# Editing a minibinder against a Falseniella ignava glutaredoxin domain

The target, from a glutaredoxin domain-containing protein of Falseniella ignava: MNRLFYSDKCPQTEPFMAQLDQHQIPYEAININESIANLKQFLQYRDQRNEFDAIRQTAVGVPLLIDSSDHLYFDVQQAVEQLA

The starting binder, an 82-residue minibinder: NKEERSEAEAIVLLAKEENGGELKPEAIKEILRQFSKDDKEEMIEIIKAVKEIVRELGKKSGSSGSVDEIIDALDEILEELQ

Computed backbone of the complex, before any changes:
């Protein structure tokens, strides 16, 4: 199951979701600001994955789609290209 | 402890991103109040870590007035949880 980590404070979420929905890519939406459990789930990737190295100190790193094979998509166009 | 620090750092970044890189007391209160009340004890520890980060930022900038406002806002949230 694809998982979309997002914050409801982030304006980039809506266009990201719209692209996924348009291409019928299923996902579970996880708002990292809704609960500590959701935040912890996201941080397991953010704290461990080298894909965050360039942004870890300056950006949260959402919206982020993670597929069932743990591939990370910060760019929704790449997610659409690989998963649609 | 390191887990709470990581959570606190992410929360500070969320608050900064919402306000163009500036950390405002209202923004951090809004973010913290949005979390589920079921995580009460863990929220207290995260907020303590946020206070540490804010104090560290204030020491580097020398701007104690802004830090005091943010600390007061964080203490208000702590009081509501207790």
């Amino acid at each position: 199951m694809n998982r979309l980590f997002y914050s409801d404070k982030c304006p980039q979420t809506e266009p990201f979701m719209a692209q996924l929905d348009q291409h019928q890519i299923p996902y579970e939406a996880i708002n990292i600001n809704e609960s500590i459990a959701n935040l912890k789930q996201f941080l397991q990737y953010r704290d461990q994955r080298n894909e965050f190295d360039a942004i870890r100190q300056t950006a949260v790193g959402v919206p982020l789609l993670i597929d069932s094979s743990d591939h990370l998509y910060f760019d929704v166009q790449q997610a659409v290209e690989q998963l649609a | 402890n390191k887990e709470e620090r990581s959570e606190a750092e992410a929360i500070v970044l969320l608050a900064k991103e919402e306000n163009g890189g500036e950390l405002k007391p209202e923004a951090i209160k809004e973010i913290l109040r949005q979390f589920s009340k079921d995580d009460k004890e863990e929220m207290i520890e995260i907020i303590k870590a946020v206070k540490e980060i804010v104090r560290e930022l204030g020491k580097k900038s020398g701007s104690s007035g802004s830090v005091d406002e943010i600390i007061d806002a964080l203490d208000e949230i702590l009081e509501e949880l207790q």

The site on the target includes a helical stretch bearing I36, L39, K40, L43 and D47, along with loops around K9, N33 and V60. All structures and binding effects here are computed, not measured, and may be mistaken.

Every edit is to the binder. Each design is built on and compared with the reference, the best design so far, which is initially the starting binder.

## 1. I31L

What does I31L, a change of branching in helix 2, do?

Result: It is predicted to be harmless, and the reference stays. I31 hydrogen-bonds through its backbone to target N33. L31 rests against N33 instead, while binder Q34 gains a bond to that residue's backbone and loses one to target D8, so the changes may offset each other.

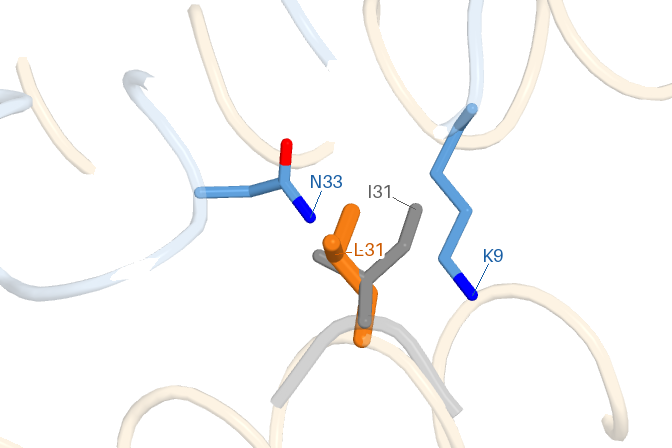
I31L beside target K9 and N33, with the old side chain gray, the new one orange and target residues blue. Dashes in these pictures mark polar contacts in a single prediction; some don't hold up in repeat predictions, and the text doesn't count them.

## 2. E42M

How does helix 3 take E42M, which removes a charge?

Result: Predicted binding is about the same, so the edit is set aside. E42 touches target I36 and forms a salt bridge with target K40. Methionine lies against both, suggesting that nonpolar contact can stand in for the charge pair.

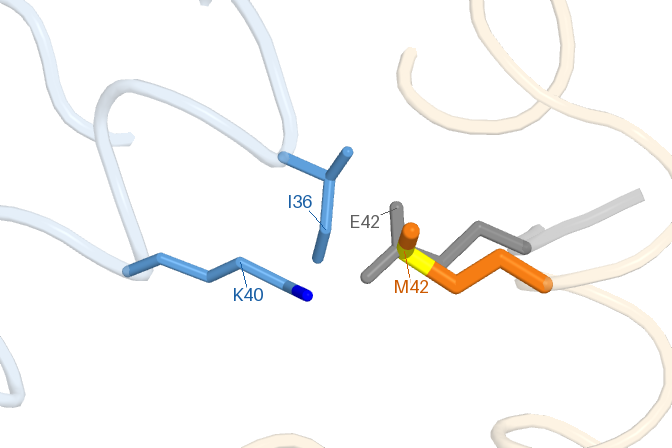
E42M with target I36 and K40.

## 3. E7K and E42D

What if E7K reverses a charge in helix 1 while E42D shortens an acid in helix 3?

Result: No real change is expected, and neither edit is kept. K7 retains the glutamate's contacts with target L39, K40 and L43 and adds I36, although its positive charge sits near K40. The shorter D42 loses the salt bridge and only grazes I36.

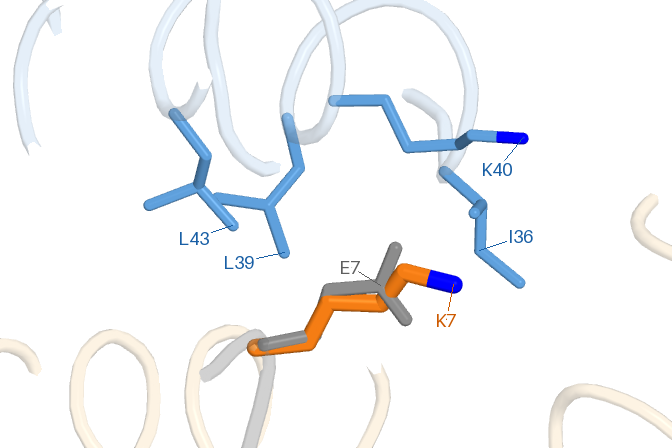
E7K with target I36, L39, K40 and L43.

## 4. L13F

How does an aromatic ring fare in helix 1 with L13F?

Result: This design is expected to be a weaker binder. L13 sits against target T58, and F13 reaches Q57 as well. The added contact does not explain the decline, though a rigid ring may fit this loop less comfortably.

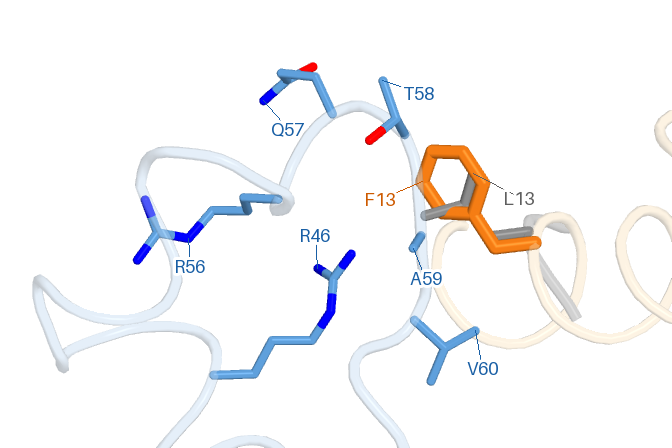
L13F beside the target stretch from R56 to V60.

## 5. S6W

What follows from S6W, near the start of helix 1?

Result: The edit is predicted to be harmful. S6 hydrogen-bonds to target D47, whereas tryptophan merely leans on it, and binder E3 loses its salt bridge to target K40. A small hydroxyl probably suits the carboxylate better than a bulky ring.

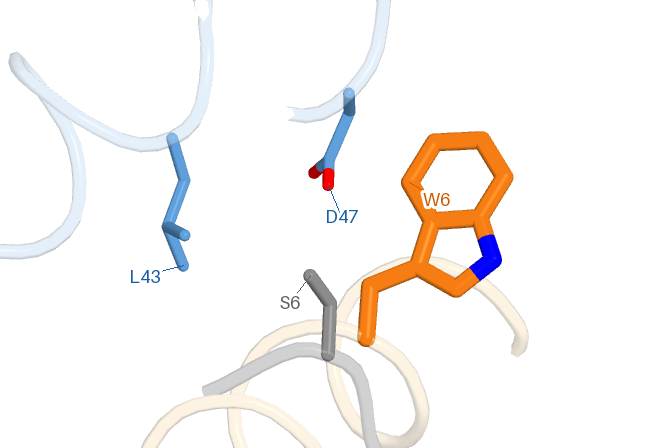
S6W with target L43 and D47.

## 6. E17Y and I31E

What happens with E17Y in helix 1 and I31E in helix 2?

Result: Weaker binding is predicted. E17 lies against target A59 and V60 and hydrogen-bonds to the V60 backbone, but Y17 moves over to target C10 and P11. E31 still bonds to target N33. Leaving V60 is a plausible cost, although the edits cannot be judged separately.

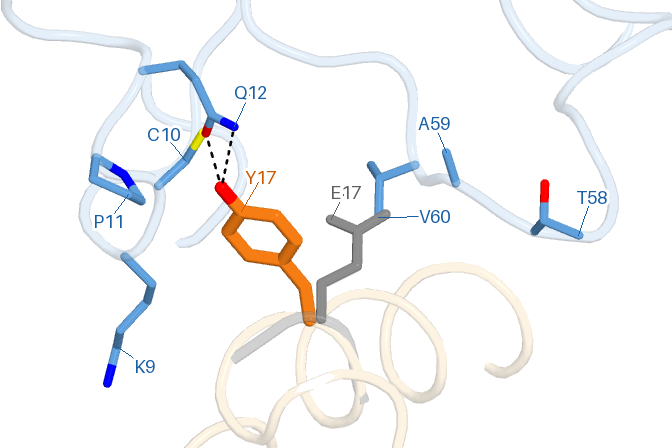
E17Y with target C10, P11, A59 and V60.

## 7. E7W

What does E7W do in helix 1?

Result: The design is expected to be a much weaker binder. W7 touches target I36, L39, K40 and L43, just as K7 does in design 3, and the salt bridge from binder E3 to K40 disappears. Since lysine is tolerated there, bulk and rigidity are likelier culprits than the missing acid.

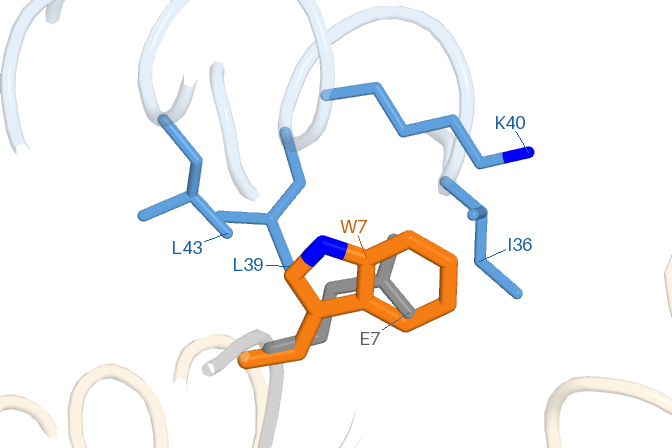
E7W with target I36, L39, K40 and L43.

## 8. Q34L

How does helix 2 respond when Q34L replaces an amide with a hydrocarbon?

Result: Q34L is predicted to be harmful. Glutamine hydrogen-bonds to target D8 and K9 while resting on N33. Leucine keeps only the N33 contact, which suggests that this charged loop needs a polar partner.

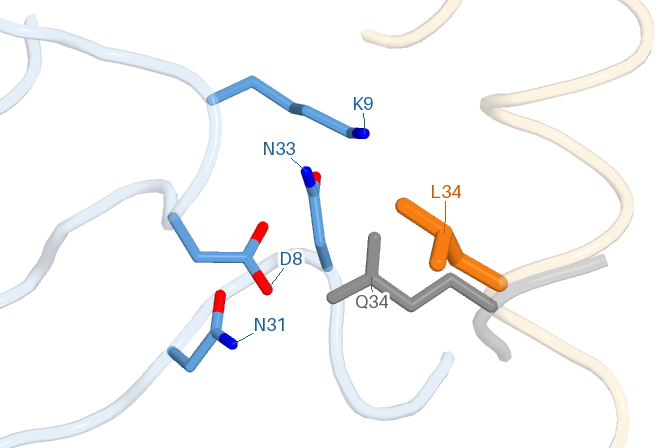
Q34L with target D8, K9, N31 and N33.

## 9. L14F and F35V

What comes of pairing L14F in helix 1 with F35V in the loop after helix 2?

Result: Predicted binding falls sharply, and the binder can no longer be placed reliably. In the reference, L14 meets target I32 and V60, while F35 covers target N33, S35, I36 and L39. Crowding at 14, a gap at 35 or both could be responsible.

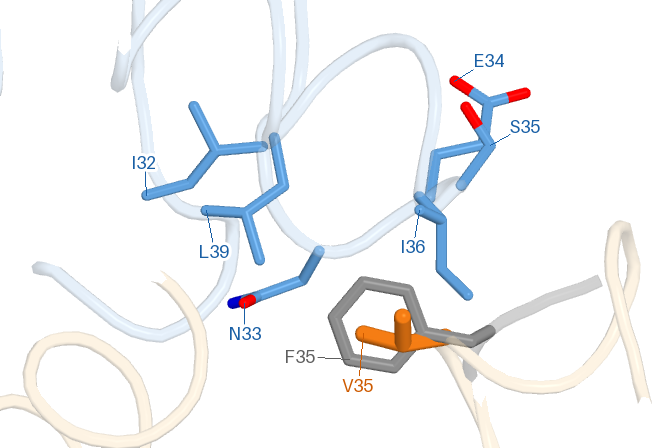
F35V with target N33, S35, I36 and L39.

## 10. L14N and E30P

What about L14N together with E30P in helix 2?

Result: The pair is predicted to be harmless, leaving the reference unchanged. N14 gives up target I32 but stays on V60 and hydrogen-bonds to N33. P30 loses the glutamate's salt bridge with target K9. New bonds from binder E18 to target S7 and N33 may compensate.

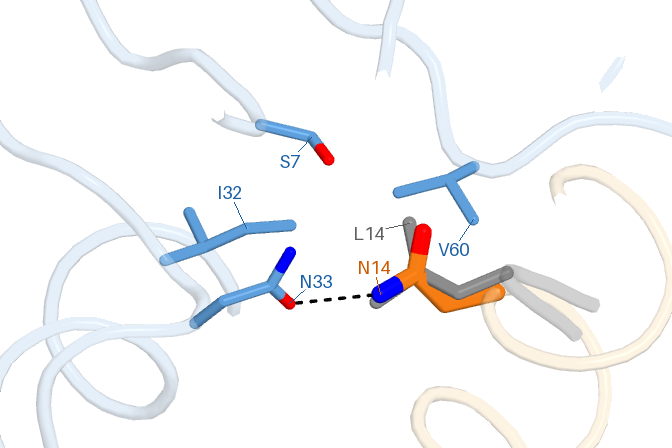
L14N with target S7, I32, N33 and V60.

## 11. E4D and E18A

What is the effect of shortening two helix 1 side chains with E4D and E18A?

Result: This design is expected to be a stronger binder and becomes the reference, carrying both edits forward. Position 4 makes no lasting target contact, and position 18 only brushes target K9, before and after. Binder L13 gains target Q57, and binder L14 gains target S7 and N33. The benefit may be indirect, perhaps a resettling of the helix, and neither edit can claim it alone.

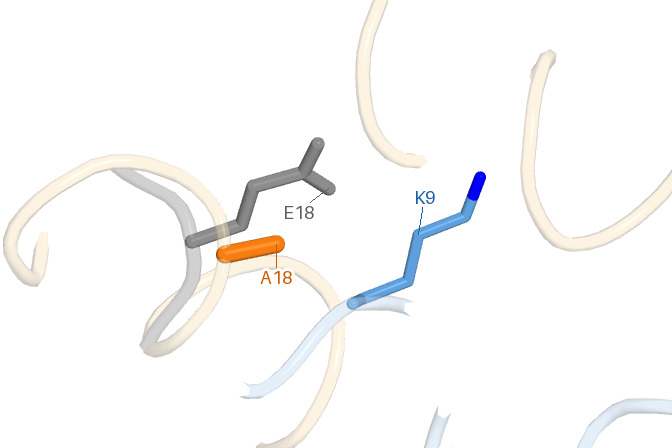
E18A with target K9.

## 12. E7K and F35Y

How does E7K fare alongside the loop edit F35Y?

Result: Binding is expected to hold level, and the edits are dropped. K7 again adds target I36 and brings like charges together at K40. Y35 gives up target L39 but keeps N33, S35 and I36, touches I32 and E34, and hydrogen-bonds to the I32 backbone. Tyrosine seems to preserve much of the ring's role.

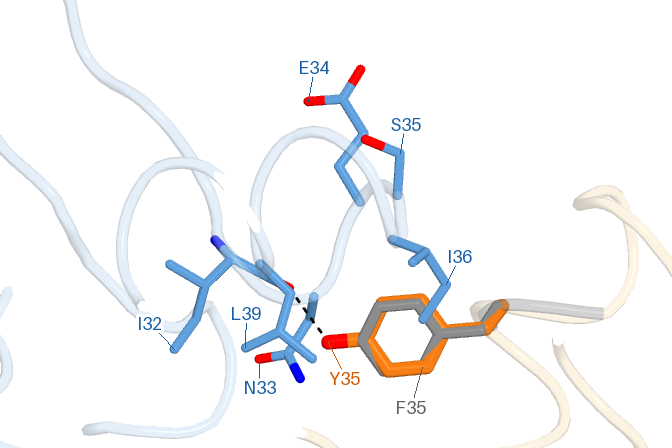
F35Y with target I32, N33, E34, S35, I36 and L39.

## 13. L14P and E42V

What do L14P in helix 1 and E42V in helix 3 do together?

Result: They are predicted to be very harmful, with no dependable placement of the binder. The reference has L14 against target S7, N33 and V60, and E42 against target I36 and K40. Proline interrupts helical hydrogen bonding and valine is a poor helix former, so either could disturb the fold.

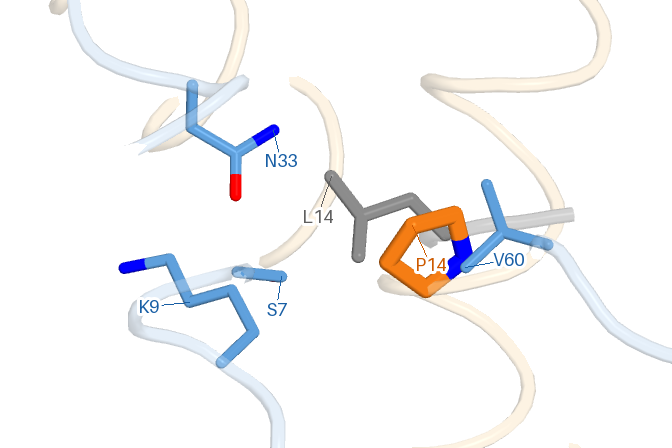
L14P with target S7, K9, N33 and V60.

## 14. L13K and E42Q

What if L13K adds a charge while E42Q removes one?

Result: A far weaker binder is expected. The binder shifts on the target, and K13 forms a salt bridge with target D47, abandoning leucine's place along Q57, T58 and A59. Binder S6 loses its bond to D47, and Q42 has no stable contact. The lysine may favor a poorer arrangement, though it is not tested alone.

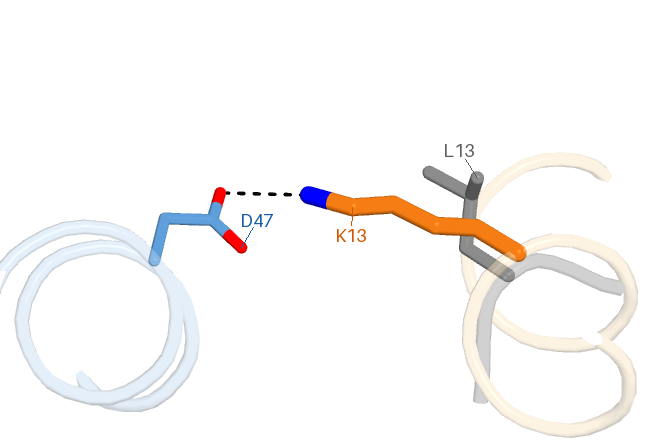
L13K with target D47, the old binder laid onto the new pose.

## 15. L14M

How does helix 1 take the unbranched side chain of L14M?

Result: The edit is predicted to be helpful and joins E4D and E18A in the new reference. M14 keeps target N33 and V60 and trades S7 for I32. Binder S36 also gains a backbone-to-backbone hydrogen bond with target E34. Flexible methionine probably fits between the hydrophobic I32 and V60 more easily than leucine.

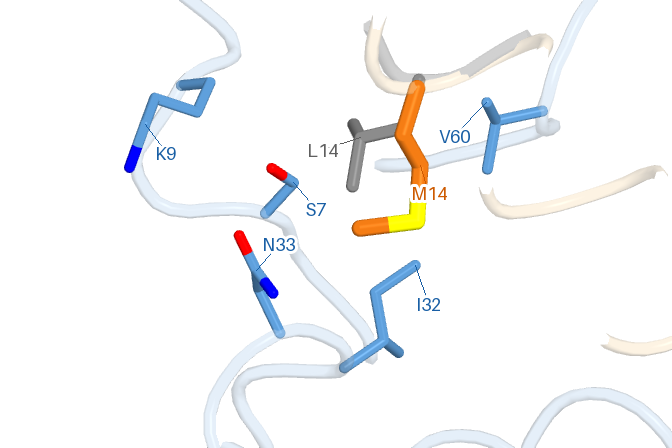
L14M with target S7, K9, I32, N33 and V60.

## 16. I31L

What does I31L do on this reference?

Result: This time weaker binding is predicted. The backbone bond to target N33 goes, and L31 hardly reaches that residue. Binder M14 also loses N33, and binder Q34 loses its bond to target K9. The contrast with design 1 suggests that an edit's effect depends on the surrounding residues.

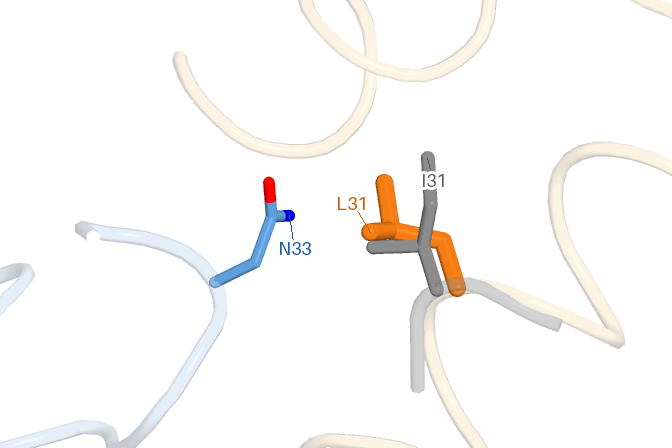
I31L with target N33.

## 17. K2P and Q34K

What happens with K2P at the start of helix 1 and Q34K in helix 2?

Result: The edits are predicted to be harmless but bring no gain, so the reference stands. Neither residue at position 2 holds on to the target. K34 stays against target N33 and replaces glutamine's hydrogen bonds to D8 and K9 with a salt bridge to D8, keeping a polar link that leucine cannot make.

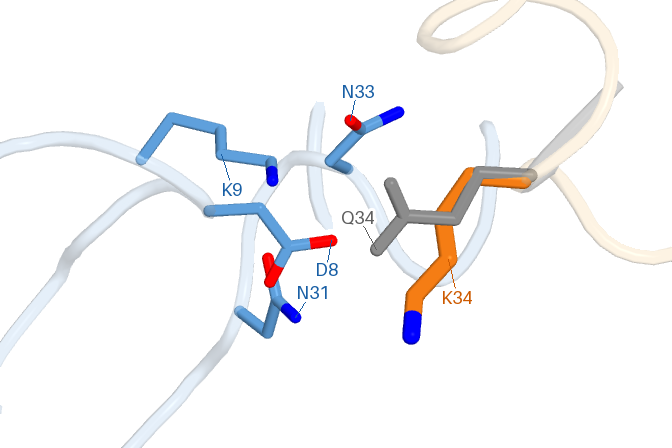
Q34K with target D8, K9, N31 and N33.

## What this target wants

The best design is design 15, with E4D, E18A and L14M: NKEDRSEAEAIVLMAKEANGGELKPEAIKEILRQFSKDDKEEMIEIIKAVKEIVRELGKKSGSSGSVDEIIDALDEILEELQ

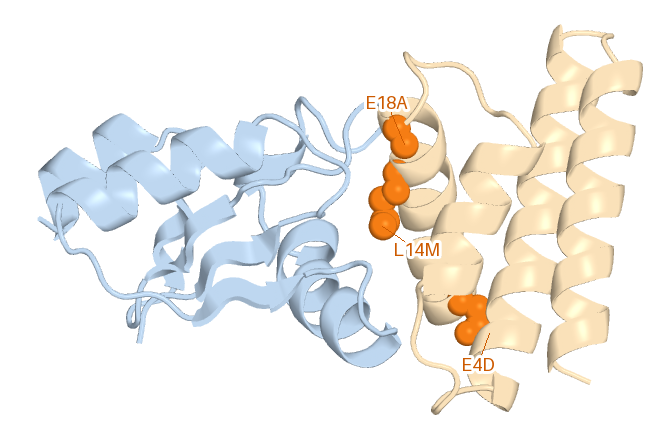
The final complex, with the target pale blue, the binder pale orange and side chains that differ from the start as orange spheres.

This design has a confidently modelled interface and is expected to bind more strongly than the starting binder.

The predictions favor hydrophobic cover for target I36 and L39, supplied by binder I11, F35, M43 and I46. Methionine is the preferred residue at binder position 14, between target I32 and V60, and leucine at 13 beside target T58. Isoleucine is the safer choice at 31, and the shorter D4 and A18 are favored as a pair.

Around this patch, the predictions favor polar partners: binder S6 for target D47, binder E17 for the target V60 backbone, and glutamine or lysine at 34 for target D8. Position 7 appears to accept a flexible side chain of either charge, and position 42 does not seem to need its salt bridge.

They argue against large rings at binder positions 6, 7 and 13, and against leucine at 34. The pairs L14F with F35V, L14P with E42V, L13K with E42Q, and E17Y with I31E are also disfavored, though the blame within each remains uncertain.